# Mutating a minibinder against a clostridial ferritin-like protein

The starting design was a helical minibinder of 92 residues that lay with its third and fourth helices against a largely helical face of its target, a ferritin-like domain-containing protein from Clostridia.

Target sequence: MDEKQVVQTLSWFYSLELGQVDLYNAQSHQVEDIYLKKALQRIAVIEQQHVDNMAAEIKKRGYNPSPVGDILGPFIARITGSVVGYAGPIAILRTDIAVEEKAMRDYKDFILKSGHDEHLFDLLWSNLLDEDFHTAWFANKLRELEKNQGKLHPGFVRH

Starting binder sequence: DIFEEIYRIVDALFSFASDDEEIQELEEEAKEILKELSRKHGPKSSRFLRSLQNHLEDIFEFFQATGDPEVFKMLVEALKKALELMEEKEKR

Co-folded model of the target and the binder:
Amino acid sequence: MDEKQVVQTLSWFYSLELGQVDLYNAQSHQVEDIYLKKALQRIAVIEQQHVDNMAAEIKKRGYNPSPVGDILGPFIARITGSVVGYAGPIAILRTDIAVEEKAMRDYKDFILKSGHDEHLFDLLWSNLLDEDFHTAWFANKLRELEKNQGKLHPGFVRH
Amino acid sequence: DIFEEIYRIVDALFSFASDDEEIQELEEEAKEILKELSRKHGPKSSRFLRSLQNHLEDIFEFFQATGDPEVFKMLVEALKKALELMEEKEKR
């Protein structure tokens, strides 16, 4: 990629990650489960660190960080079929898994395009590893909640 | 050395549950993966290993905030993926 394409890529992730910060913070205020609330708050902090690192890299290259738009709003509307106004913890976790998987796909795609730029590679894969961790945690928490729902409803006992 | 720093983070995390047999097995697995990382790293890995250190610090802080014991399993999975990515980076 040339320098302009690199800055466009960084601006994409700057916007994507900022959307994740806003999403996870908003969700943390809605959930009652203390583990999920604290996890969302901590994950939002990690995503803010990604925002700051992307902004710093854009500035280092001589550009000003600028959002490219709302990436996550349209994505979430497409996968849910509606604008999300209220969601229980299961719906929140399914949305978060989809968002994290989108982020992972975008990171993997741009890592493949990074070519011989080792600094860019290291930046992108580091964030990919964090997104993979977040995905795994959300998936495990979802499985836990679905298992407990089965225990509370006799017809959900599985063999 | 970077591996000593990484080992210290892993040791610190697993110290929170050192009496749990399942978690002891996860610690052994994590340390075996760290040995593989140390043995297989090459000239392209220095920044990669610093990024891994930062990721493990994030995992440690996540555990401190949530207290969730699943983090131990997830750390092992993160190390497995880091080993795979490092091997790909060294081939480039």
């Amino acid at each position: 990629m040339d320098e302009k394409q690199v800055v466009q890529t960084l601006s994409w992730f700057y916007s994507l990650e900022l959307g994740q910060v806003d999403l996870y913070n908003a969700q943390s205020h809605q959930v009652e489960d203390i583990y999920l609330k604290k996890a969302l708050q901590r994950i939002a902090v990690i995503e803010q660190q990604h925002v700051d690192n992307m902004a710093a890299e854009i500035k280092k290259r001589g550009y000003n960080p600028s959002p490219v738009g709302d990436i996550l709003g349209p994505f979430i509307a497409r996968i849910t079929g509606s604008v999300v106004g209220y969601a229980g913890p299961i719906a929140i976790l399914r949305t978060d898994i989809a968002v994290e998987e989108k982020a992972m796909r975008d990171y993997k795609d741009f890592i493949l395009k990074s070519g011989h730029d080792e600094h860019l590679f290291d930046l992108l894969w580091s964030n990919l590893l964090d997104e993979d961790f977040h995905t795994a945690w959300f998936a495990n928490k979802l499985r836990e909640l679905e298992k407990n729902q089965g225990k509370l409803h006799p017809g959900f006992v599985r063999h | 050395d970077i591996f000593e720093e990484i080992y210290r983070i892993v040791d610190a995390l697993f110290s929170f549950a050192s009496d749990d047999e399942e978690i002891q097995e996860l610690e052994e697995e994590a340390k075996e993966i760290l040995k593989e990382l140390s043995r297989k790293h090459g000239p392209k890995s220095s920044r990669f290993l610093r990024s891994l250190q930062n990721h493990l610090e994030d995992i440690f802080e996540f555990f401190q905030a949530t207290g969730d014991p699943e983090v131990f399993k997830m750390l092992v999975e993160a190390l497995k993926k880091a080993l795979e990515l490092m091997e790909e980076k060294e081939k480039r």

On helix 3, binder F62 nestled among target A39, R42, I43, F133 and W137, while binder E61 formed a salt bridge with target R42. On helix 4, binder M74 covered target F133, A136 and W137, and binder K81 and K89 paired with acidic target side chains. All structures and binding changes were computed, and none was confirmed by measurement. Each binder mutant was compared with the working design, the best found up to that point.

## 1. D58L and E61S

After D58L and E61S, predicted affinity was lower. On helix 3, binder D58 had touched target I46 close to the like-charged target D130, whereas leucine lay against target R42 and I43. Serine gave up the salt bridge to target R42, and the binder shifted. These changes may have outweighed any relief of charge repulsion, and the starting design was retained.

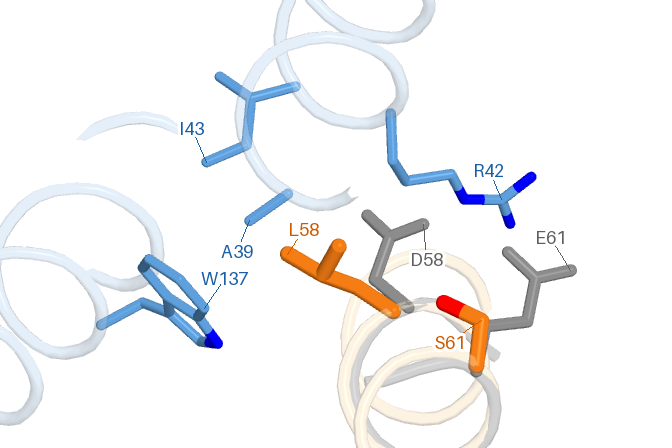
D58L and E61S near target A39, R42, I43 and W137, with the old binder overlaid on the new pose, old side chains gray, new ones orange and target residues blue. Here and below, any dashes link polar atoms that lie close in one sampled model; a bond that most other predictions lack is treated as absent in the text.

## 2. D68F and L85K

The modelled complex bearing D68F and L85K was likely much looser than the starting one. Binder D68, in a loop, had hydrogen-bonded to target W137, and binder L85 on helix 4 had rested on target W125. The mutant could not be placed reliably and was dropped. Removing a hydrogen-bond acceptor or putting charge into a nonpolar contact could each have contributed.

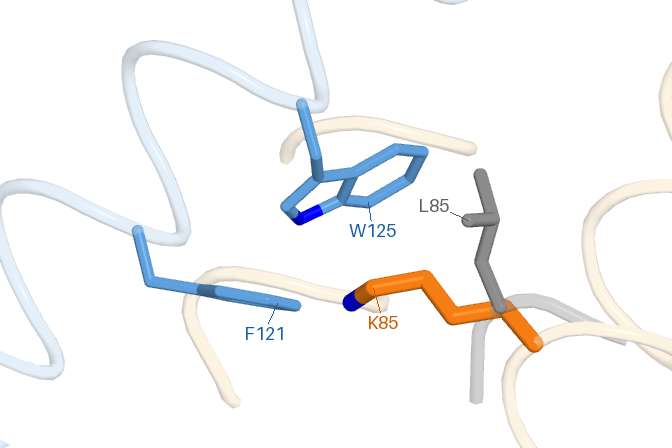
L85K beside target F121 and W125, with the mutant overlaid on the earlier pose.

## 3. L52W and T66F

Versus the working design, the L52W and T66F mutant was predicted to be by far the weaker binder. On helix 3, binder L52 had grazed target W125, and binder T66 had sat against target K38 and A39. No dependable binding arrangement emerged, perhaps because one or both aromatic rings were too bulky. Neither mutation was kept.

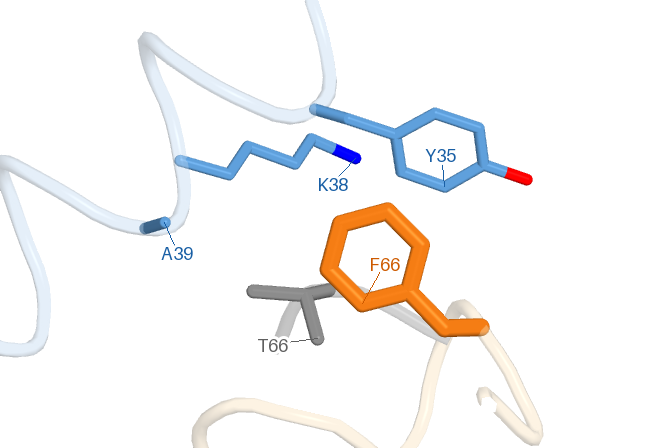
T66F beside target Y35, K38 and A39, with the mutant overlaid on the earlier pose.

## 4. I59L and R92Q

I59L and R92Q were of interest because together they impaired predicted binding. Leucine lacked the steady contact that binder I59 had made with target F133 from helix 3. The binder's terminal R92 had hydrogen-bonded to the target G115 backbone and lain on target F121, whereas glutamine only brushed target H116 and F121. The binder also moved. Either loss could have mattered, and the pair was discarded.

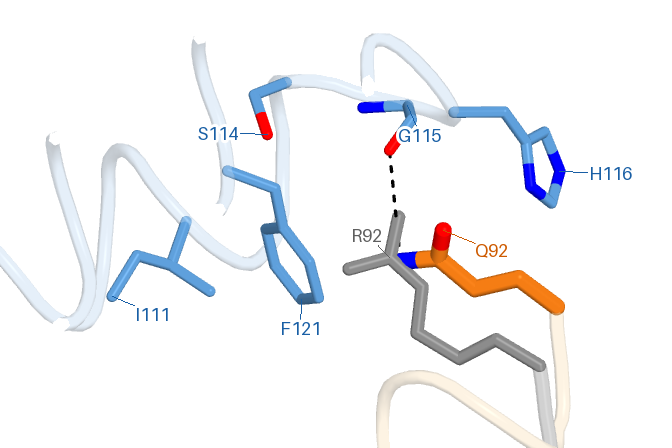
R92Q near target I111, S114, G115, H116 and F121.

## 5. E61V and M74F

The E61V and M74F mutant was classed by prediction as affinity-lowering. Valine lost the salt bridge to target R42. Phenylalanine only skimmed target A136 and W137, where methionine had packed against both and against target F133. A rigid ring may fit this patch less readily than an aliphatic chain. The binder changed position, and the mutant was set aside.

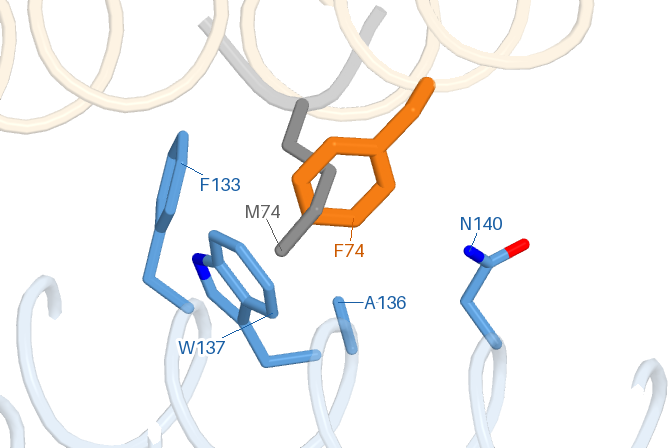
M74F near target F133, A136, W137 and N140.

## 6. S45F and M74L

After S45F and M74L, predicted affinity was much higher. Leucine kept methionine's contacts with target F133, A136 and W137, and binder E70 gained a hydrogen bond to target N140. Binder position 45, on helix 3, had no consistent target contact before or after. Leucine may fill the patch with less loss of flexibility than methionine, although an indirect effect of S45F could not be excluded. This mutant became the working design.

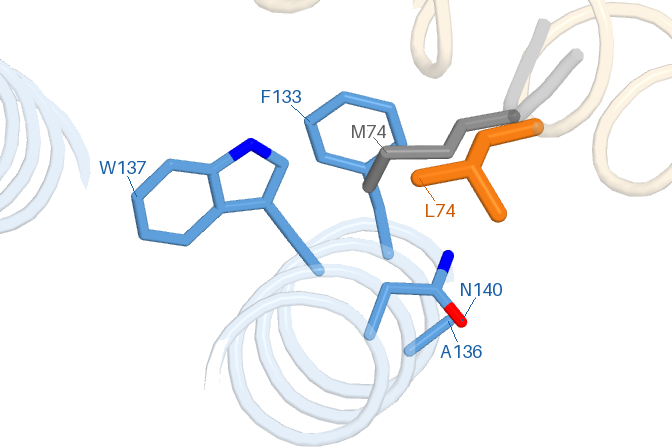
M74L near target F133, A136, W137 and N140.

## 7. Q64V and R92Q

The modelled complex bearing Q64V and R92Q was likely much looser than with the working design. Binder Q92 still lay on target F121 but lacked the hydrogen bond to the target G115 backbone. Binder position 64 engaged the target in neither form, though valine, a poor helix former, may have unsettled helix 3. The contacts alone hardly explained so large a drop, and neither mutation was retained.

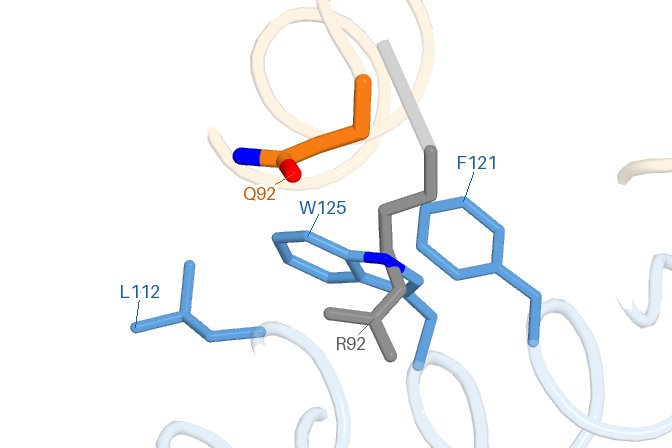
R92Q near target L112, F121 and W125, with the old binder overlaid on the new pose.

## 8. R47E and F62T

Versus the working design, the R47E and F62T mutant was expected to bind far more weakly. Binder R47, on helix 3, had hydrogen-bonded to target H119 and touched target D122, which glutamate might repel. Threonine was probably too small to replace binder F62 among target I43, F133 and W137. The mutant's placement was too uncertain to check either idea, and it was dropped.

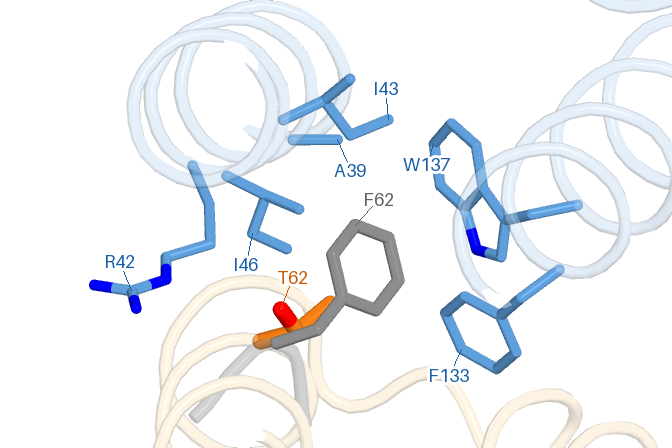
F62T among target A39, R42, I43, I46, F133 and W137, with the mutant overlaid on the earlier pose.

## 9. G67E and D68N

G67E and D68N merited attention because together they greatly impaired predicted binding. In the working design, binder D68 made a hydrogen bond to target W137 and a salt bridge to target K141. Asparagine instead bonded to target E144 as the binder shifted. Binder E67 lost glycine's faint contact with target F156 and may have strained the loop. The working design stood.

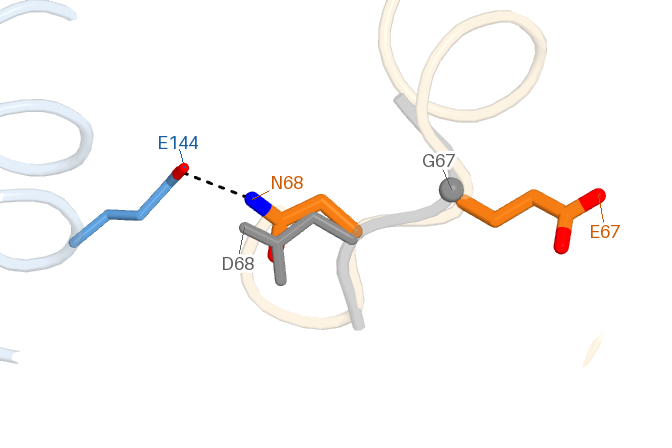
D68N and G67E with target E144, the old binder overlaid on the new pose.

## 10. D58Q, E61R and R92D

After D58Q, E61R and R92D, predicted affinity was much lower. Binder Q58 stayed on target I46 and gained hydrogen bonds to target R42 and Q49. However, binder R61 put positive charge beside target R42, and binder D92 let go of target G115 and F121. The charge reversals plausibly overwhelmed any benefit from glutamine, and all three mutations were discarded.

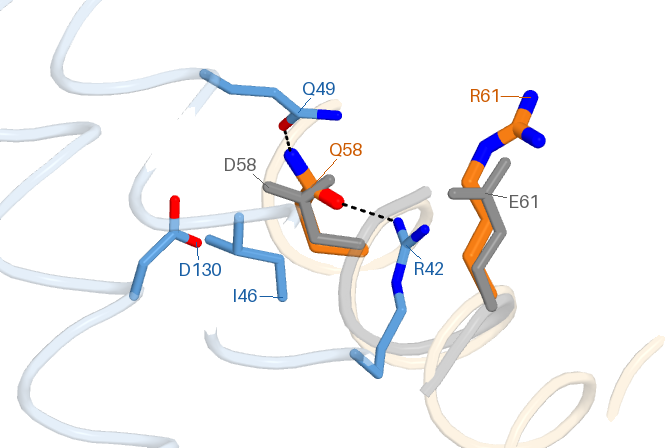
D58Q and E61R near target R42, I46, Q49 and D130.

## 11. E61N, D68E and R92L

The modelled complex bearing E61N, D68E and R92L was likely looser than with the working design. The binder shifted, and its N61 no longer held target R42. Binder E68 sat near the like-charged target E144 instead of bonding to target W137 and K141, suggesting that length matters here as well as charge. Binder L92 touched target F121 and W125 but lost the backbone hydrogen bond. None was carried forward.

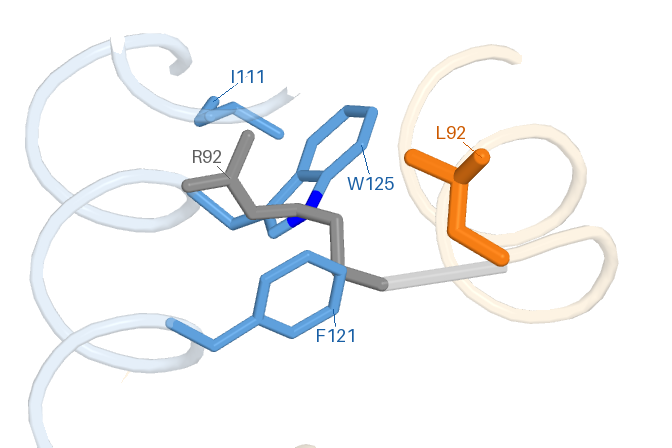
R92L near target I111, F121 and W125, with the old binder overlaid on the new pose.

## 12. D58N and F63Y

Versus the working design, the D58N and F63Y mutant was predicted to be the stronger binder. Binder N58 remained on target I46 and hydrogen-bonded to target Q49 and D130, while binder N54 also bonded to target Q49. Binder position 63, on helix 3, made no lasting contact either way. Turning repulsion from target D130 into hydrogen bonding was the likelier cause, though D58N was not tested alone. Both mutations entered the working design.

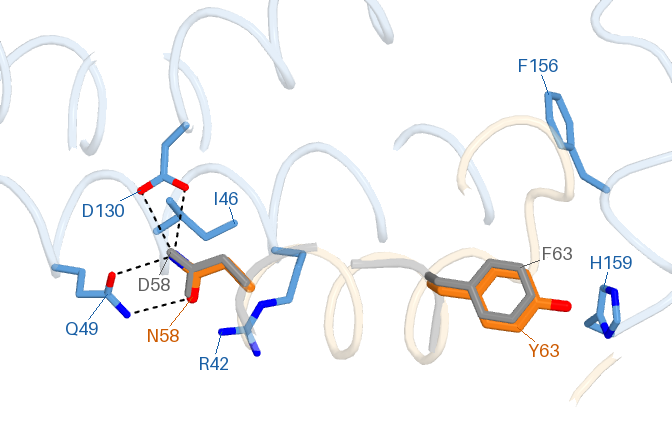
D58N and F63Y with target R42, I46, Q49, D130, F156 and H159.

## 13. H55N, A78T and L85A

The H55N, A78T and L85A mutant was classed by prediction as affinity-enhancing. On helix 3, binder N55 kept histidine's contact with target L129 and hydrogen bond to target D130, adding a bond to the target S126 backbone. On helix 4, binder T78 newly grazed target L129 and F133, while binder A85 touched target W125 but lost leucine's contact with target L129. The added hydrogen bond may have helped, but the effects could not be separated. All three were carried forward.

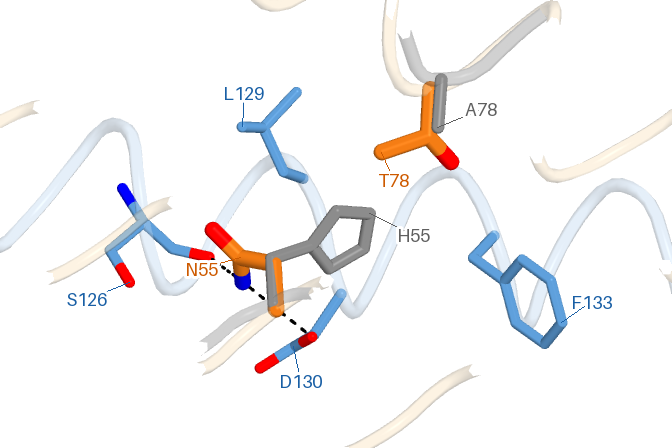
H55N and A78T near target S126, L129, D130 and F133.

## 14. D19R and E88L

D19R and E88L were of interest because they left predicted binding about the same. Binder position 19, in a loop, had no persistent target contact with either charge. On helix 4, binder E88 had rested on target F121, whereas leucine lightly touched target F121 and W125. The salt bridge from binder E61 to target R42 also disappeared, suggesting that it was not indispensable. The working design was unchanged.

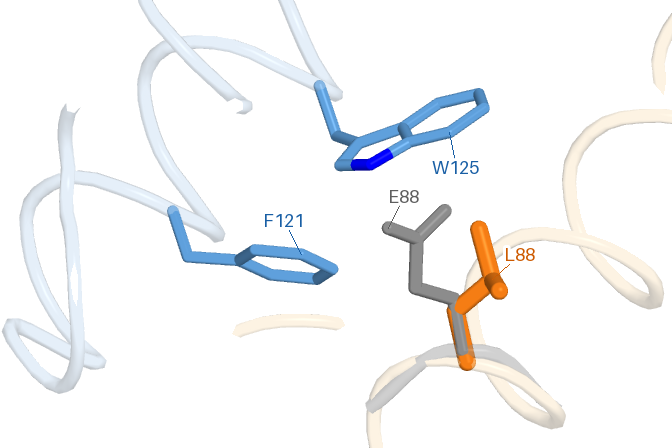
E88L near target F121 and W125.

## 15. L52A and F62Q

The L52A and F62Q mutant was classed by prediction as strongly affinity-lowering. Binder Q62 left the largely nonpolar pocket that phenylalanine had filled and hydrogen-bonded to target N140 and E144. Binder L52 had grazed target L129, but alanine met target F133 as the binder moved, and the bond from binder N55 to target S126 was lost. As with F62T, removal of the aromatic anchor was a plausible cause. The mutant was rejected.

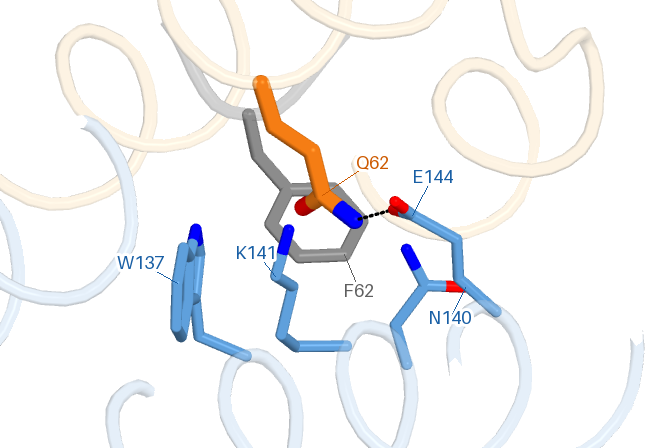
F62Q near target W137, N140, K141 and E144, with the old binder overlaid on the new pose.

## The final design and what the target favors

The best design was mutant 13, carrying S45F, H55N, D58N, F63Y, M74L, A78T and L85A. It was predicted to bind far better than the start, through a confidently modelled interface.

Final binder sequence: DIFEEIYRIVDALFSFASDDEEIQELEEEAKEILKELSRKHGPKFSRFLRSLQNNLENIFEFYQATGDPEVFKLLVETLKKALEAMEEKEKR

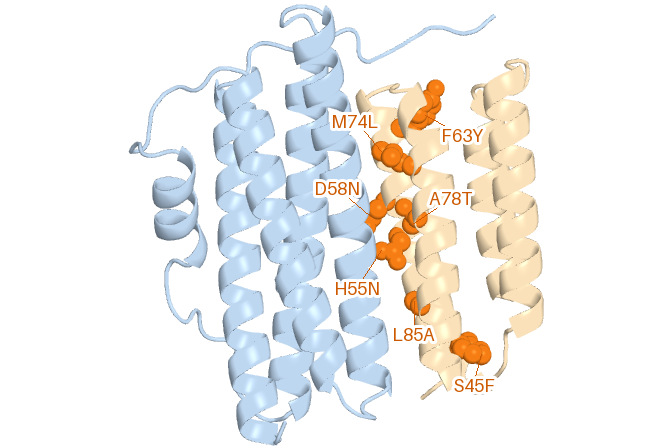
The final complex, with the target pale blue, the binder pale orange and side chains that differ from the start as orange spheres.

Because mutations came in groups, preferences at single positions remained inferences. The predictions favored a nonpolar core against target F133 and W137, built from aromatic binder F62 and aliphatic binder I59 and L74. Beside it, they favored small neutral amides at binder positions 55 and 58, able to hydrogen-bond around target Q49, S126 and D130. Alanine sufficed at binder position 85, against target W125.

Around the rim, they favored complementary charges: binder E61 and D68 facing target R42 and K141, binder K81 facing target D132, and binder R47, K89 and R92 near target E118 and D122. Changes to avoid, each seen only in mutants predicted to bind more weakly, included polar residues at binder position 62, aromatic rings at 52, 66 or 74, and the tested replacements of binder E61, D68 or R92.